Interviewer: What surface of the target does this binder cover?

Designer: The target is a sporulation protein from Eubacteriales, possibly a single domain of it. The binder, an antibody Fv, covers a patch made mostly of strands, rich in aromatic and aliphatic side chains. All structures and binding outcomes here are computed predictions, not measurements.

Interviewer: The target sequence is: MKKKEQWRENLVEALEIPRDLALKESVFTVTGKSQIQIGNYRSILRYEPQELIILTFSGKLVVHGKGLKILWYTPEEMQIEGILSEIILER

The starting Fv is: VH: EVQLVESGAEVKKPGSSVKVSCKASGDNFNSYAYSWVRQAPGQGLEWMGGIDLIPRFTNYAQKFQGRVTITADESTSTAYMELSSLRSEDTAVYYCARRDFTYDKKKRKNKLDEVWGQGTTVTVSS VL: QSALTQPASVSGSLGQSVTISCTGSSSDIGDDVSISWYQQHPGKAPNLMIYDSNRASGVSNRFSGSKSGNTASLTISGLQAEDEADYYCSSNPLLLPEVFGGGTKLTVL

Modelled complex:
């Protein structure tokens, strides 16, 4: 039980990059299996219900799932919602 | 007050290409999306495609995929639509529209305002 | 054939209300899809009236939009002569392809 909880906490910390504003690095936050918020993105490379690919300053964010949609965006951040199956960070 | 000024009317032969320009007045060209819609004589509106600058993203109606190219030149605040391999069926008025999306966090809804160009008549005849 | 179905024409008398319908599939007009309404006078560019049940800037409160199931509705109250125009609904999701209905000619009697 403690190892399972520690793995979840380590995963959340590993997915967060707090240096984004100082270094112009991209930040993404995954909430549960349904929400992704991206900061400091550049472009959308692919946008389909099953596959969303976002170019960031750190490489590509590839999202697989169902019913993927961009709920809103600003020049600085974007909110993605849907049923998330797989998240891939490509360099 | 924002205005979109489209290029002048064109007469083209079948098989050629046309490139329509849409110059936006005002500041912050990059903060908006630009959409292209055409209307054949006596017919309804038909979306062709559009471009967002931030995030950079261009999307096309499947009907026009492979024939249409939508671009933007930030230095001149101008969006472009180029349609190739013209046919008589492409005779239409071509509109550009500037799309201003804002998100209302309290209502959790997007708001949209648009400004439209006056249209560019393209006539394709042999 | 448009994926969004509108009546070809509707009519109403000055001062009355009219409703224009727009029906489509759940993928084109369902709960998660934003619907737009456009007004177009002869020889003029379209003008955005309604997006996702909200009026665009400068649009009279006589115009309202609603959606239930796979049907969106534009209601124009207190009809005026200037309301005589063509009206288009549009499936207009953020960053995704837009789809227009076939249009409805409104005649003010």
């Amino acid at each position: 039980m403690k190892k399972k909880e520690q793995w979840r906490e380590n995963l959340v910390e590993a997915l967060e990059i707090p240096r984004d504003l100082a270094l112009k690095e991209s930040v993404f936050t995954v909430t549960g299996k349904s929400q992704i918020q991206i900061g400091n993105y550049r472009s959308i490379l692919r946008y389909e219900p099953q596959e969303l690919i976002i170019l960031t300053f750190s490489g590509k964010l590839v999202v697989h799932g169902k019913g993927l949609k961009i709920l809103w965006y600003t020049p600085e951040e974007m909110q993605i919602e849907g049923i998330l199956s797989e998240i891939i960070l490509e360099r | 007050e924002v205005q979109l000024v489209e290029s002048g009317a064109e007469v083209k032969k079948p098989g050629s290409s046309v490139k329509v320009s849409c110059k936006a007045s005002g500041d912050n060209f990059n903060s908006y999306a630009y959409s292209w819609v055409r209307q054949a004589p006596g017919q309804g509106l038909e979306w062709m495609g559009g471009i967002d600058l931030i995030p950079r993203f261009t999307n096309y109606a499947q009907k026009f995929q492979g024939r249409v190219t939508i671009t933007a030149d930030e230095s001149t605040s101008t969006a472009y639509m180029e349609l190739s391999s013209l046919r008589s069926e492409d005779t239409a008025v071509y509109y550009c529209a500037r799309r201003d999306f804002t998100y209302d966090k309290k209502k959790r809804k997007n708001k949209l305002d648009e400004v439209w160009g006056q249209g560019t008549t393209v006539t394709v005849s042999s | 054939q448009s994926a969004l179905t509108q009546p070809a024409s509707v009519s109403g008398s000055l001062g009355q209300s009219v409703t224009i319908s727009c029906t489509g599939s759940s993928s084109d007009i369902g709960d998660d899809v934003s619907i737009s309404w456009y007004q177009q006078h002869p020889g003029k560019a379209p003008n955005l009236m309604i997006y996702d049940s909200n009026r665009a800037s400068g649009v009279s409160n006589r115009f309202s939009g609603s959606k239930s199931g796979n049907t969106a509705s534009l209601t124009i109250s207190g009809l005026q002569a200037e309301d005589e125009a063509d009206y288009y609904c549009s499936s207009n999701p953020l960053l995704l392809p837009e789809v227009f209905g076939g249009g409805t000619k409104l005649t003010v009697l």

Where do they meet?

Designer: Numbering runs sequentially along each chain. Binder residues are marked VH or VL, and the rest are the target's. CDR-H2 lies along Y41 to I44 and reaches Y73, CDR-H3 meets L71 and W72, and CDR-L3 covers Y47, I70 and Y73.

Interviewer: If we make VH N28T/S31R/F101Y/R108G, do we lose affinity?

Designer: No, we are predicted to gain it, and this mutant becomes the baseline. In CDR-H1, VH R31 rests against P75 and forms a salt bridge with E76, where serine has no stable contact. VH G108 gives up a salt bridge to E81, VH Y101 still only grazes Y73, and VH T28 stays out of contact. VH D52 also settles against Y73. The new charge pair may help, but no substitution is tested alone.

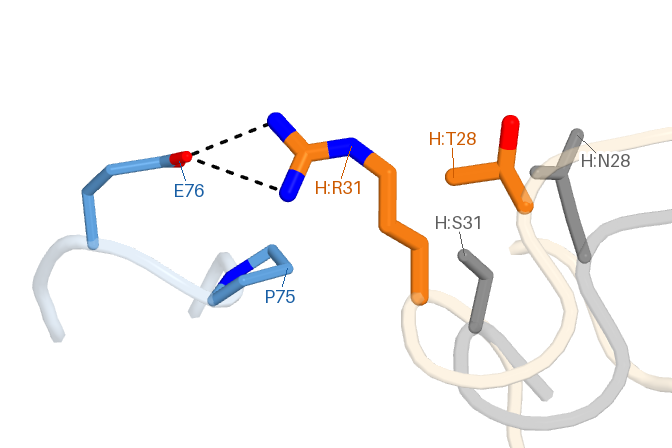
VH S31R and VH N28T with target P75 and E76, showing old side chains in gray, new ones in orange and target residues in blue. The close-ups each come from a single predicted structure, whose polar contacts are dashed; the text goes by what most predictions agree on, which may be fewer bonds.

Interviewer: Does VH A33T/F57A with VL D32E/L95F weaken binding?

Designer: Yes, predicted binding drops sharply, and no reliable pose emerges. In the baseline, VH F57 lies against I44 and VL L95 against Y47, I70 and Y73, while the other two positions only brush the target. Disturbing that hydrophobic packing is a plausible cause, though the blame can't be assigned.

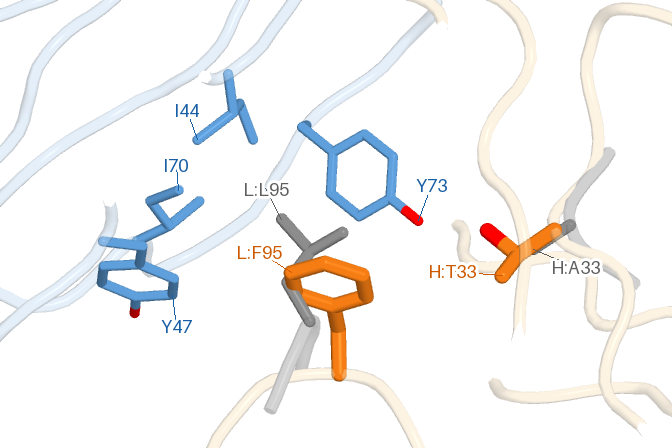
VL L95F and VH A33T overlaid on the baseline pose, with target I44, Y47, I70 and Y73.

Interviewer: If you tried VH N110W, what would you anticipate for binding?

Designer: A steep predicted decline. This CDR-H3 asparagine hydrogen-bonds to the L71 backbone, and the tryptophan mutant can't be placed with confidence. A bulky ring probably fits poorly where a small polar group reaches the strand.

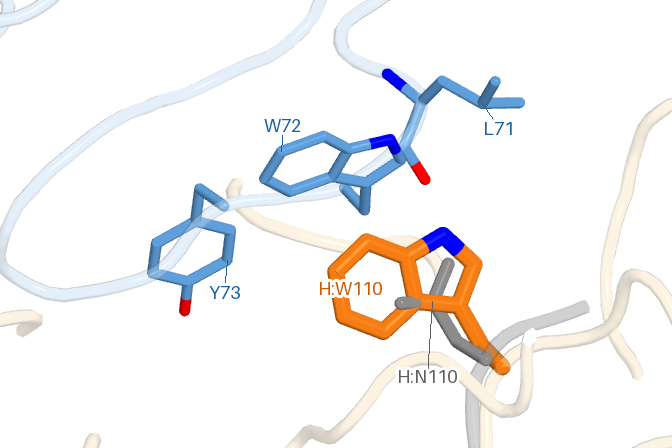
VH N110W overlaid on the baseline pose, with target L71, W72 and Y73.

Interviewer: Before I put VL N54K on the order sheet, does it hurt binding?

Designer: Yes, predicted binding suffers badly, and the pose becomes uncertain. This CDR-L2 asparagine has no consistent contact with the target, so the contacts don't explain the loss.

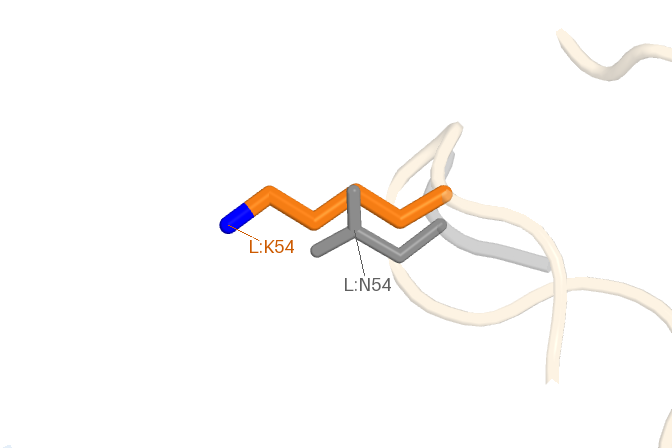
VL N54K overlaid on the baseline pose, with no target residue near enough to draw.

Interviewer: If we make VH Y103G, do we lose affinity?

Designer: Yes, predicted affinity falls a long way, with no dependable pose. VH Y103 in CDR-H3 leans against W72. Glycine removes that aromatic surface and may also loosen the loop.

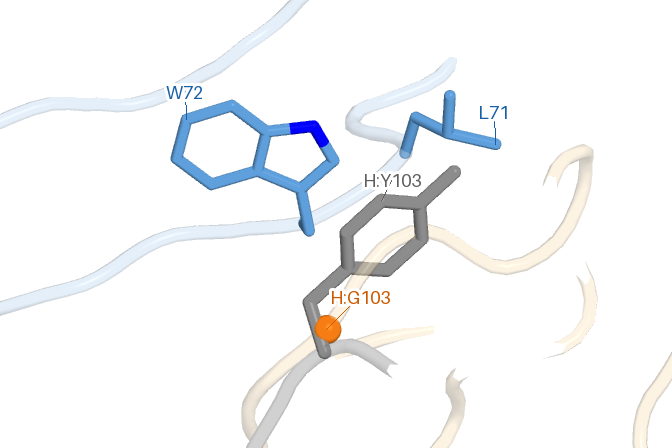
VH Y103G overlaid on the baseline pose, with target L71 and W72.

Interviewer: Does VH P55V weaken binding?

Designer: No, it strengthens predicted binding and joins the baseline. This CDR-H2 valine keeps proline's contacts with Y41, I44 and Y73, drops S43 and M78, and adds a backbone hydrogen bond with I44. Unlike proline, valine has a backbone NH to donate, which may explain the gain. There is a trade: VH I54 now meets Y73, but VH R56 loses its backbone bonds to R42 and I44, and VH R31 loses its salt bridge.

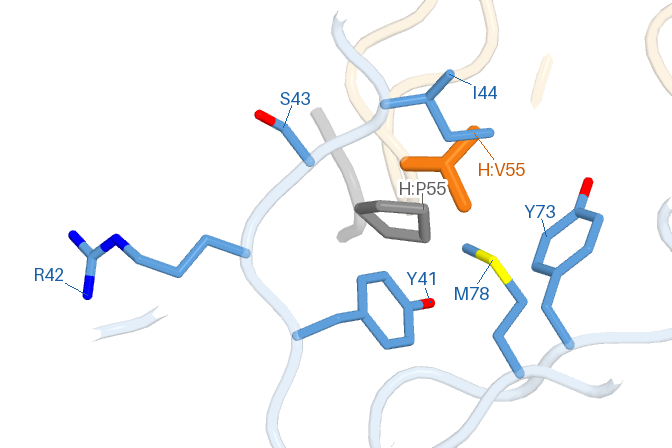
VH P55V with target Y41, R42, S43, I44, Y73 and M78.

Interviewer: What would you anticipate from VH V55Y?

Designer: A large predicted decline, without a trustworthy pose. Valine fits among Y41, I44 and Y73, and tyrosine is probably too big for that space.

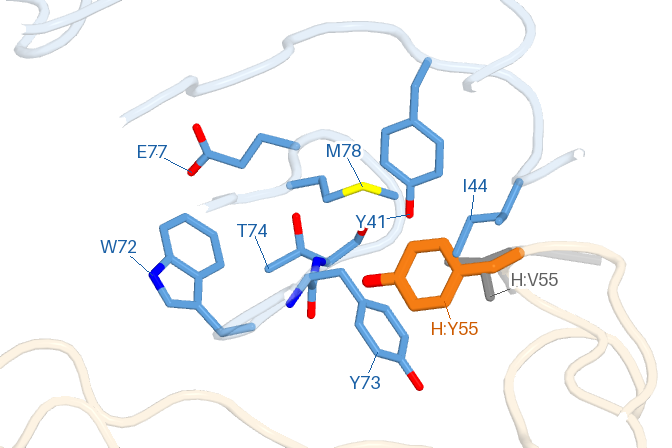
VH V55Y overlaid on the baseline pose, with target residues including Y41, I44, Y73 and M78.

Interviewer: Before I order VH V55P/Y101P/K107R/L112Y, does it hurt binding?

Designer: Yes, modelled binding suffers greatly. VH P55 recovers its earlier packing and VH R56 its backbone bonds, but valine's bond with I44 goes. Y73 gains VH P101 and VH T102 as packing partners while losing VH D52 and VH I54. VH R107 and VH Y112 make no stable contact. The CDR-H3 gains apparently don't make up for what changes in CDR-H2.

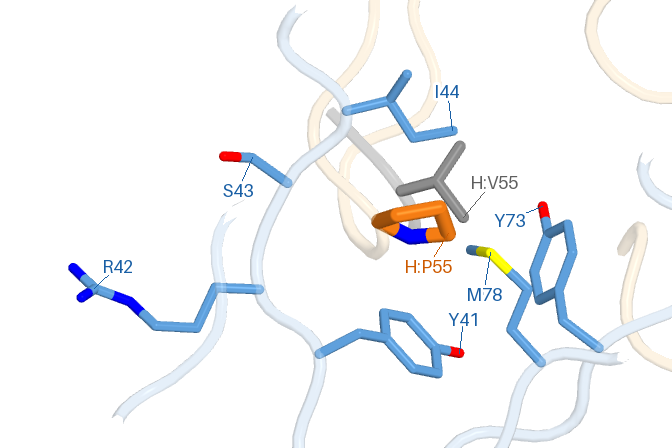
VH V55P from this mutant, with target Y41 to I44, Y73 and M78.

Interviewer: If we make VH V55P/Y101P/L112Y with VL N92S, do we lose affinity?

Designer: Yes, predicted affinity again falls steeply. The contacts shift the same way, and VL position 92 stays off the target. That points toward the three shared substitutions without singling one out.

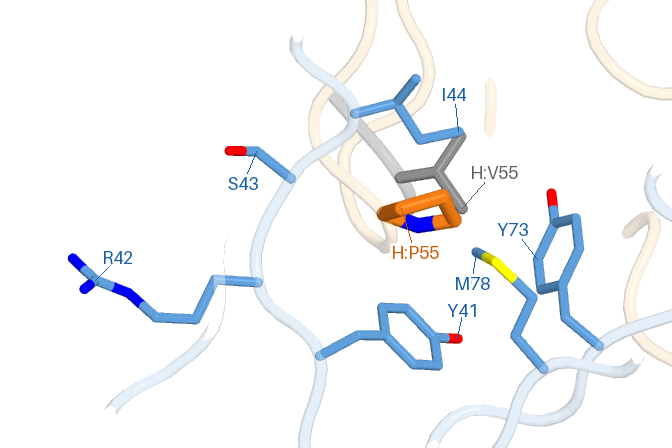
VH V55P in this combination, with target Y41 to I44, Y73 and M78.

Interviewer: Does VH I54Y/V55L with VL D32S/L94F weaken binding?

Designer: Yes, it is predicted to, severely. VH Y54 adds contacts with T74 and P75, and VL F94 adds I70. However, VH L55 lacks the backbone bond with I44, and VL S32 in CDR-L1 loses the baseline's salt bridge and hydrogen bond to K69. VH R56 also leaves S43, and VL L95 leaves I70. Extra aromatic packing seems a poor exchange for these losses.

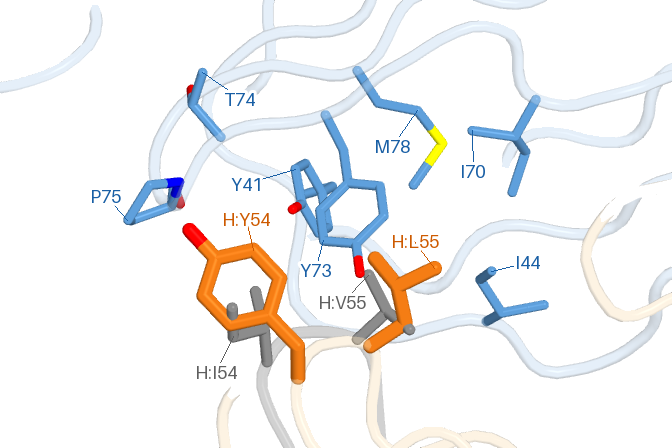
VH V55L and VH I54Y with target residues including Y41, I44, Y73, T74 and P75.

Interviewer: If you tried VH D52L, what would you expect?

Designer: A major decline in predicted binding, with no settled pose. This CDR-H2 aspartate both touches Y73 and hydrogen-bonds to it. Leucine is of similar size, but its side chain can't make that bond, which likely matters.

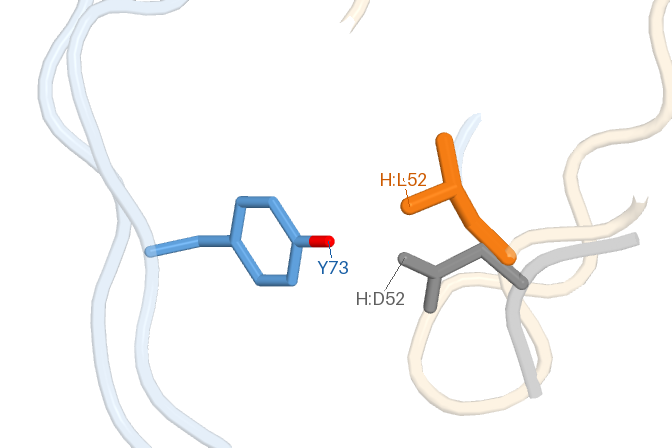
VH D52L overlaid on the baseline pose, with target Y73.

Interviewer: Before VH N110K goes on the order sheet, does it hurt binding?

Designer: No, it's predicted to be essentially neutral, so the baseline keeps asparagine. Lysine preserves the bond to the L71 backbone, while VH Y101 gains one to the Y73 backbone and VL L95 loses I70. Set beside tryptophan, this suggests the site accepts slender hydrogen-bond donors.

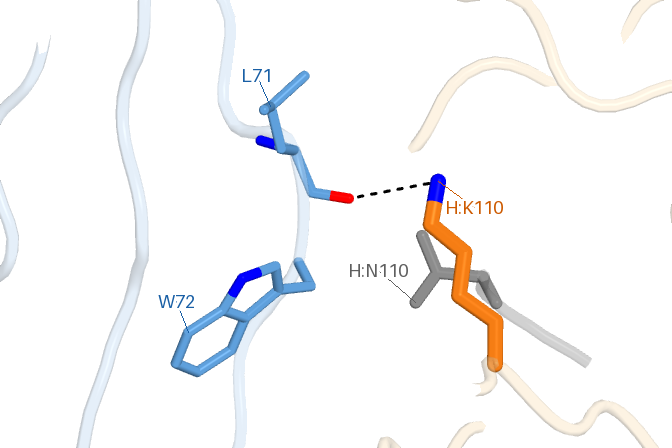
VH N110K with target L71 and W72.

Interviewer: If we make VH R56P, do we lose affinity?

Designer: Yes, computed affinity falls heavily. Proline still touches S43, as arginine does, but neighboring VH V55 loses its Y41 contact and its backbone bond with I44. The rigid ring probably distorts the loop's fit to the strand.

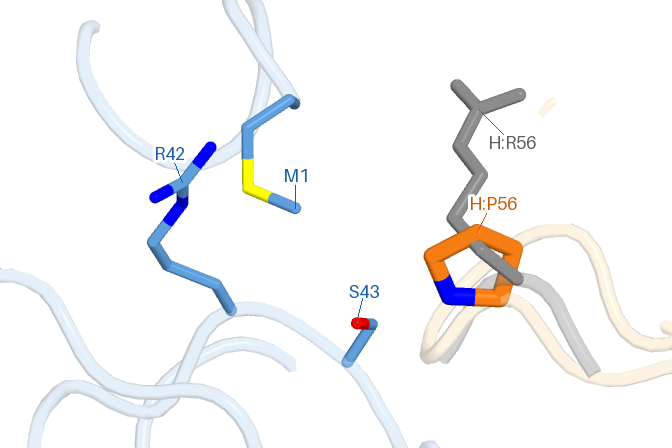
VH R56P with target M1, R42 and S43, the baseline binder overlaid on the mutant's pose.

Interviewer: Does VL L95Y weaken binding?

Designer: Yes, by a wide predicted margin. This CDR-L3 leucine spans Y47, I70 and Y73, whereas tyrosine keeps only Y73. VL L94 picks up I70, apparently too little to compensate.

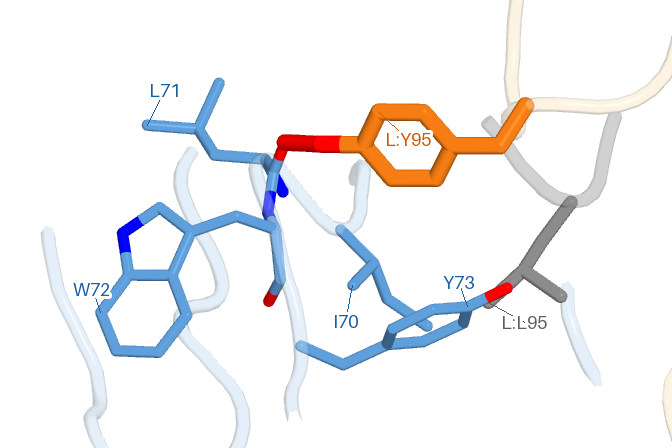
VL L95Y with target I70 to Y73, the baseline binder overlaid on the mutant's pose.

Interviewer: What would you anticipate from VH R31L?

Designer: Essentially no predicted change, and arginine stays. Its salt bridge is already absent from this baseline, and either side chain merely skims P75, so there seems little to lose.

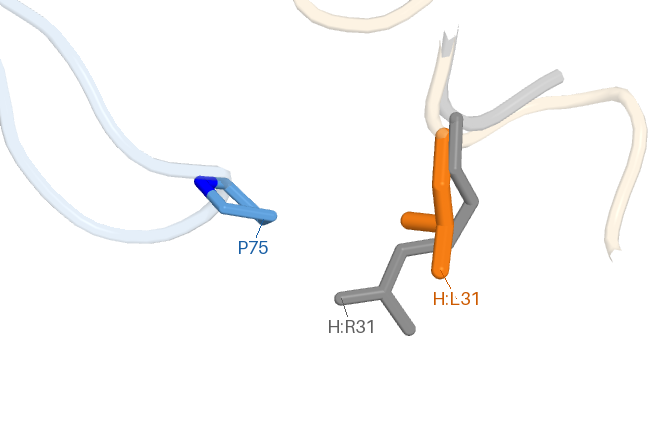
VH R31L with target P75.

Interviewer: Before I order VH D113S, does it hurt binding?

Designer: No, it's expected to be about neutral, and it isn't carried forward. Neither residue at this CDR-H3 position holds a contact with the target.

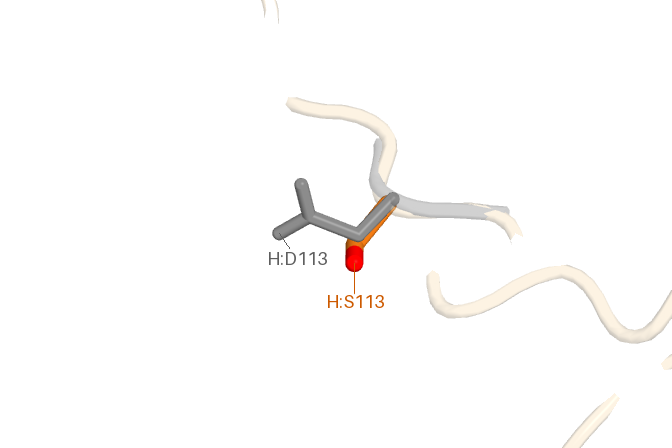
VH D113S, with no target residue near enough to draw.

Interviewer: Which design comes out best?

Designer: The one carrying VH N28T/S31R/P55V/F101Y/R108G, with VL unchanged. It is predicted to bind far better than the start, with a confidently modelled interface.

Its sequence is: VH: EVQLVESGAEVKKPGSSVKVSCKASGDTFNRYAYSWVRQAPGQGLEWMGGIDLIVRFTNYAQKFQGRVTITADESTSTAYMELSSLRSEDTAVYYCARRDYTYDKKKGKNKLDEVWGQGTTVTVSS VL: QSALTQPASVSGSLGQSVTISCTGSSSDIGDDVSISWYQQHPGKAPNLMIYDSNRASGVSNRFSGSKSGNTASLTISGLQAEDEADYYCSSNPLLLPEVFGGGTKLTVL

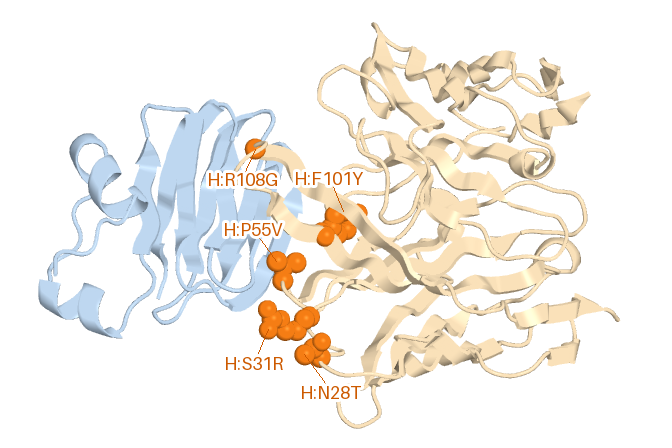
The final complex, with the target pale blue, the binder pale orange and side chains that differ from the start as orange spheres.

Interviewer: So what does this target want from a binder?

Designer: The predictions favor surrounding Y73 with a hydrogen-bonding aspartate at VH 52 and aliphatic side chains at VH 54, VH 55, VL 94 and VL 95. Valine does best among the residues tried at VH 55, where its backbone pairs with I44, and leucine suits VL 95. They also favor an aromatic at VH 103 against W72 and a slender donor at VH 110 for the L71 backbone. VH F57 on I44 and Y47, and VL D32 opposite K69, look worth keeping, though neither is tested alone.

They disfavor large rings at VH 55, VH 110 and VL 95, proline at VH 56, leucine at VH 52, glycine at VH 103 and, for unclear reasons, lysine at VL 54.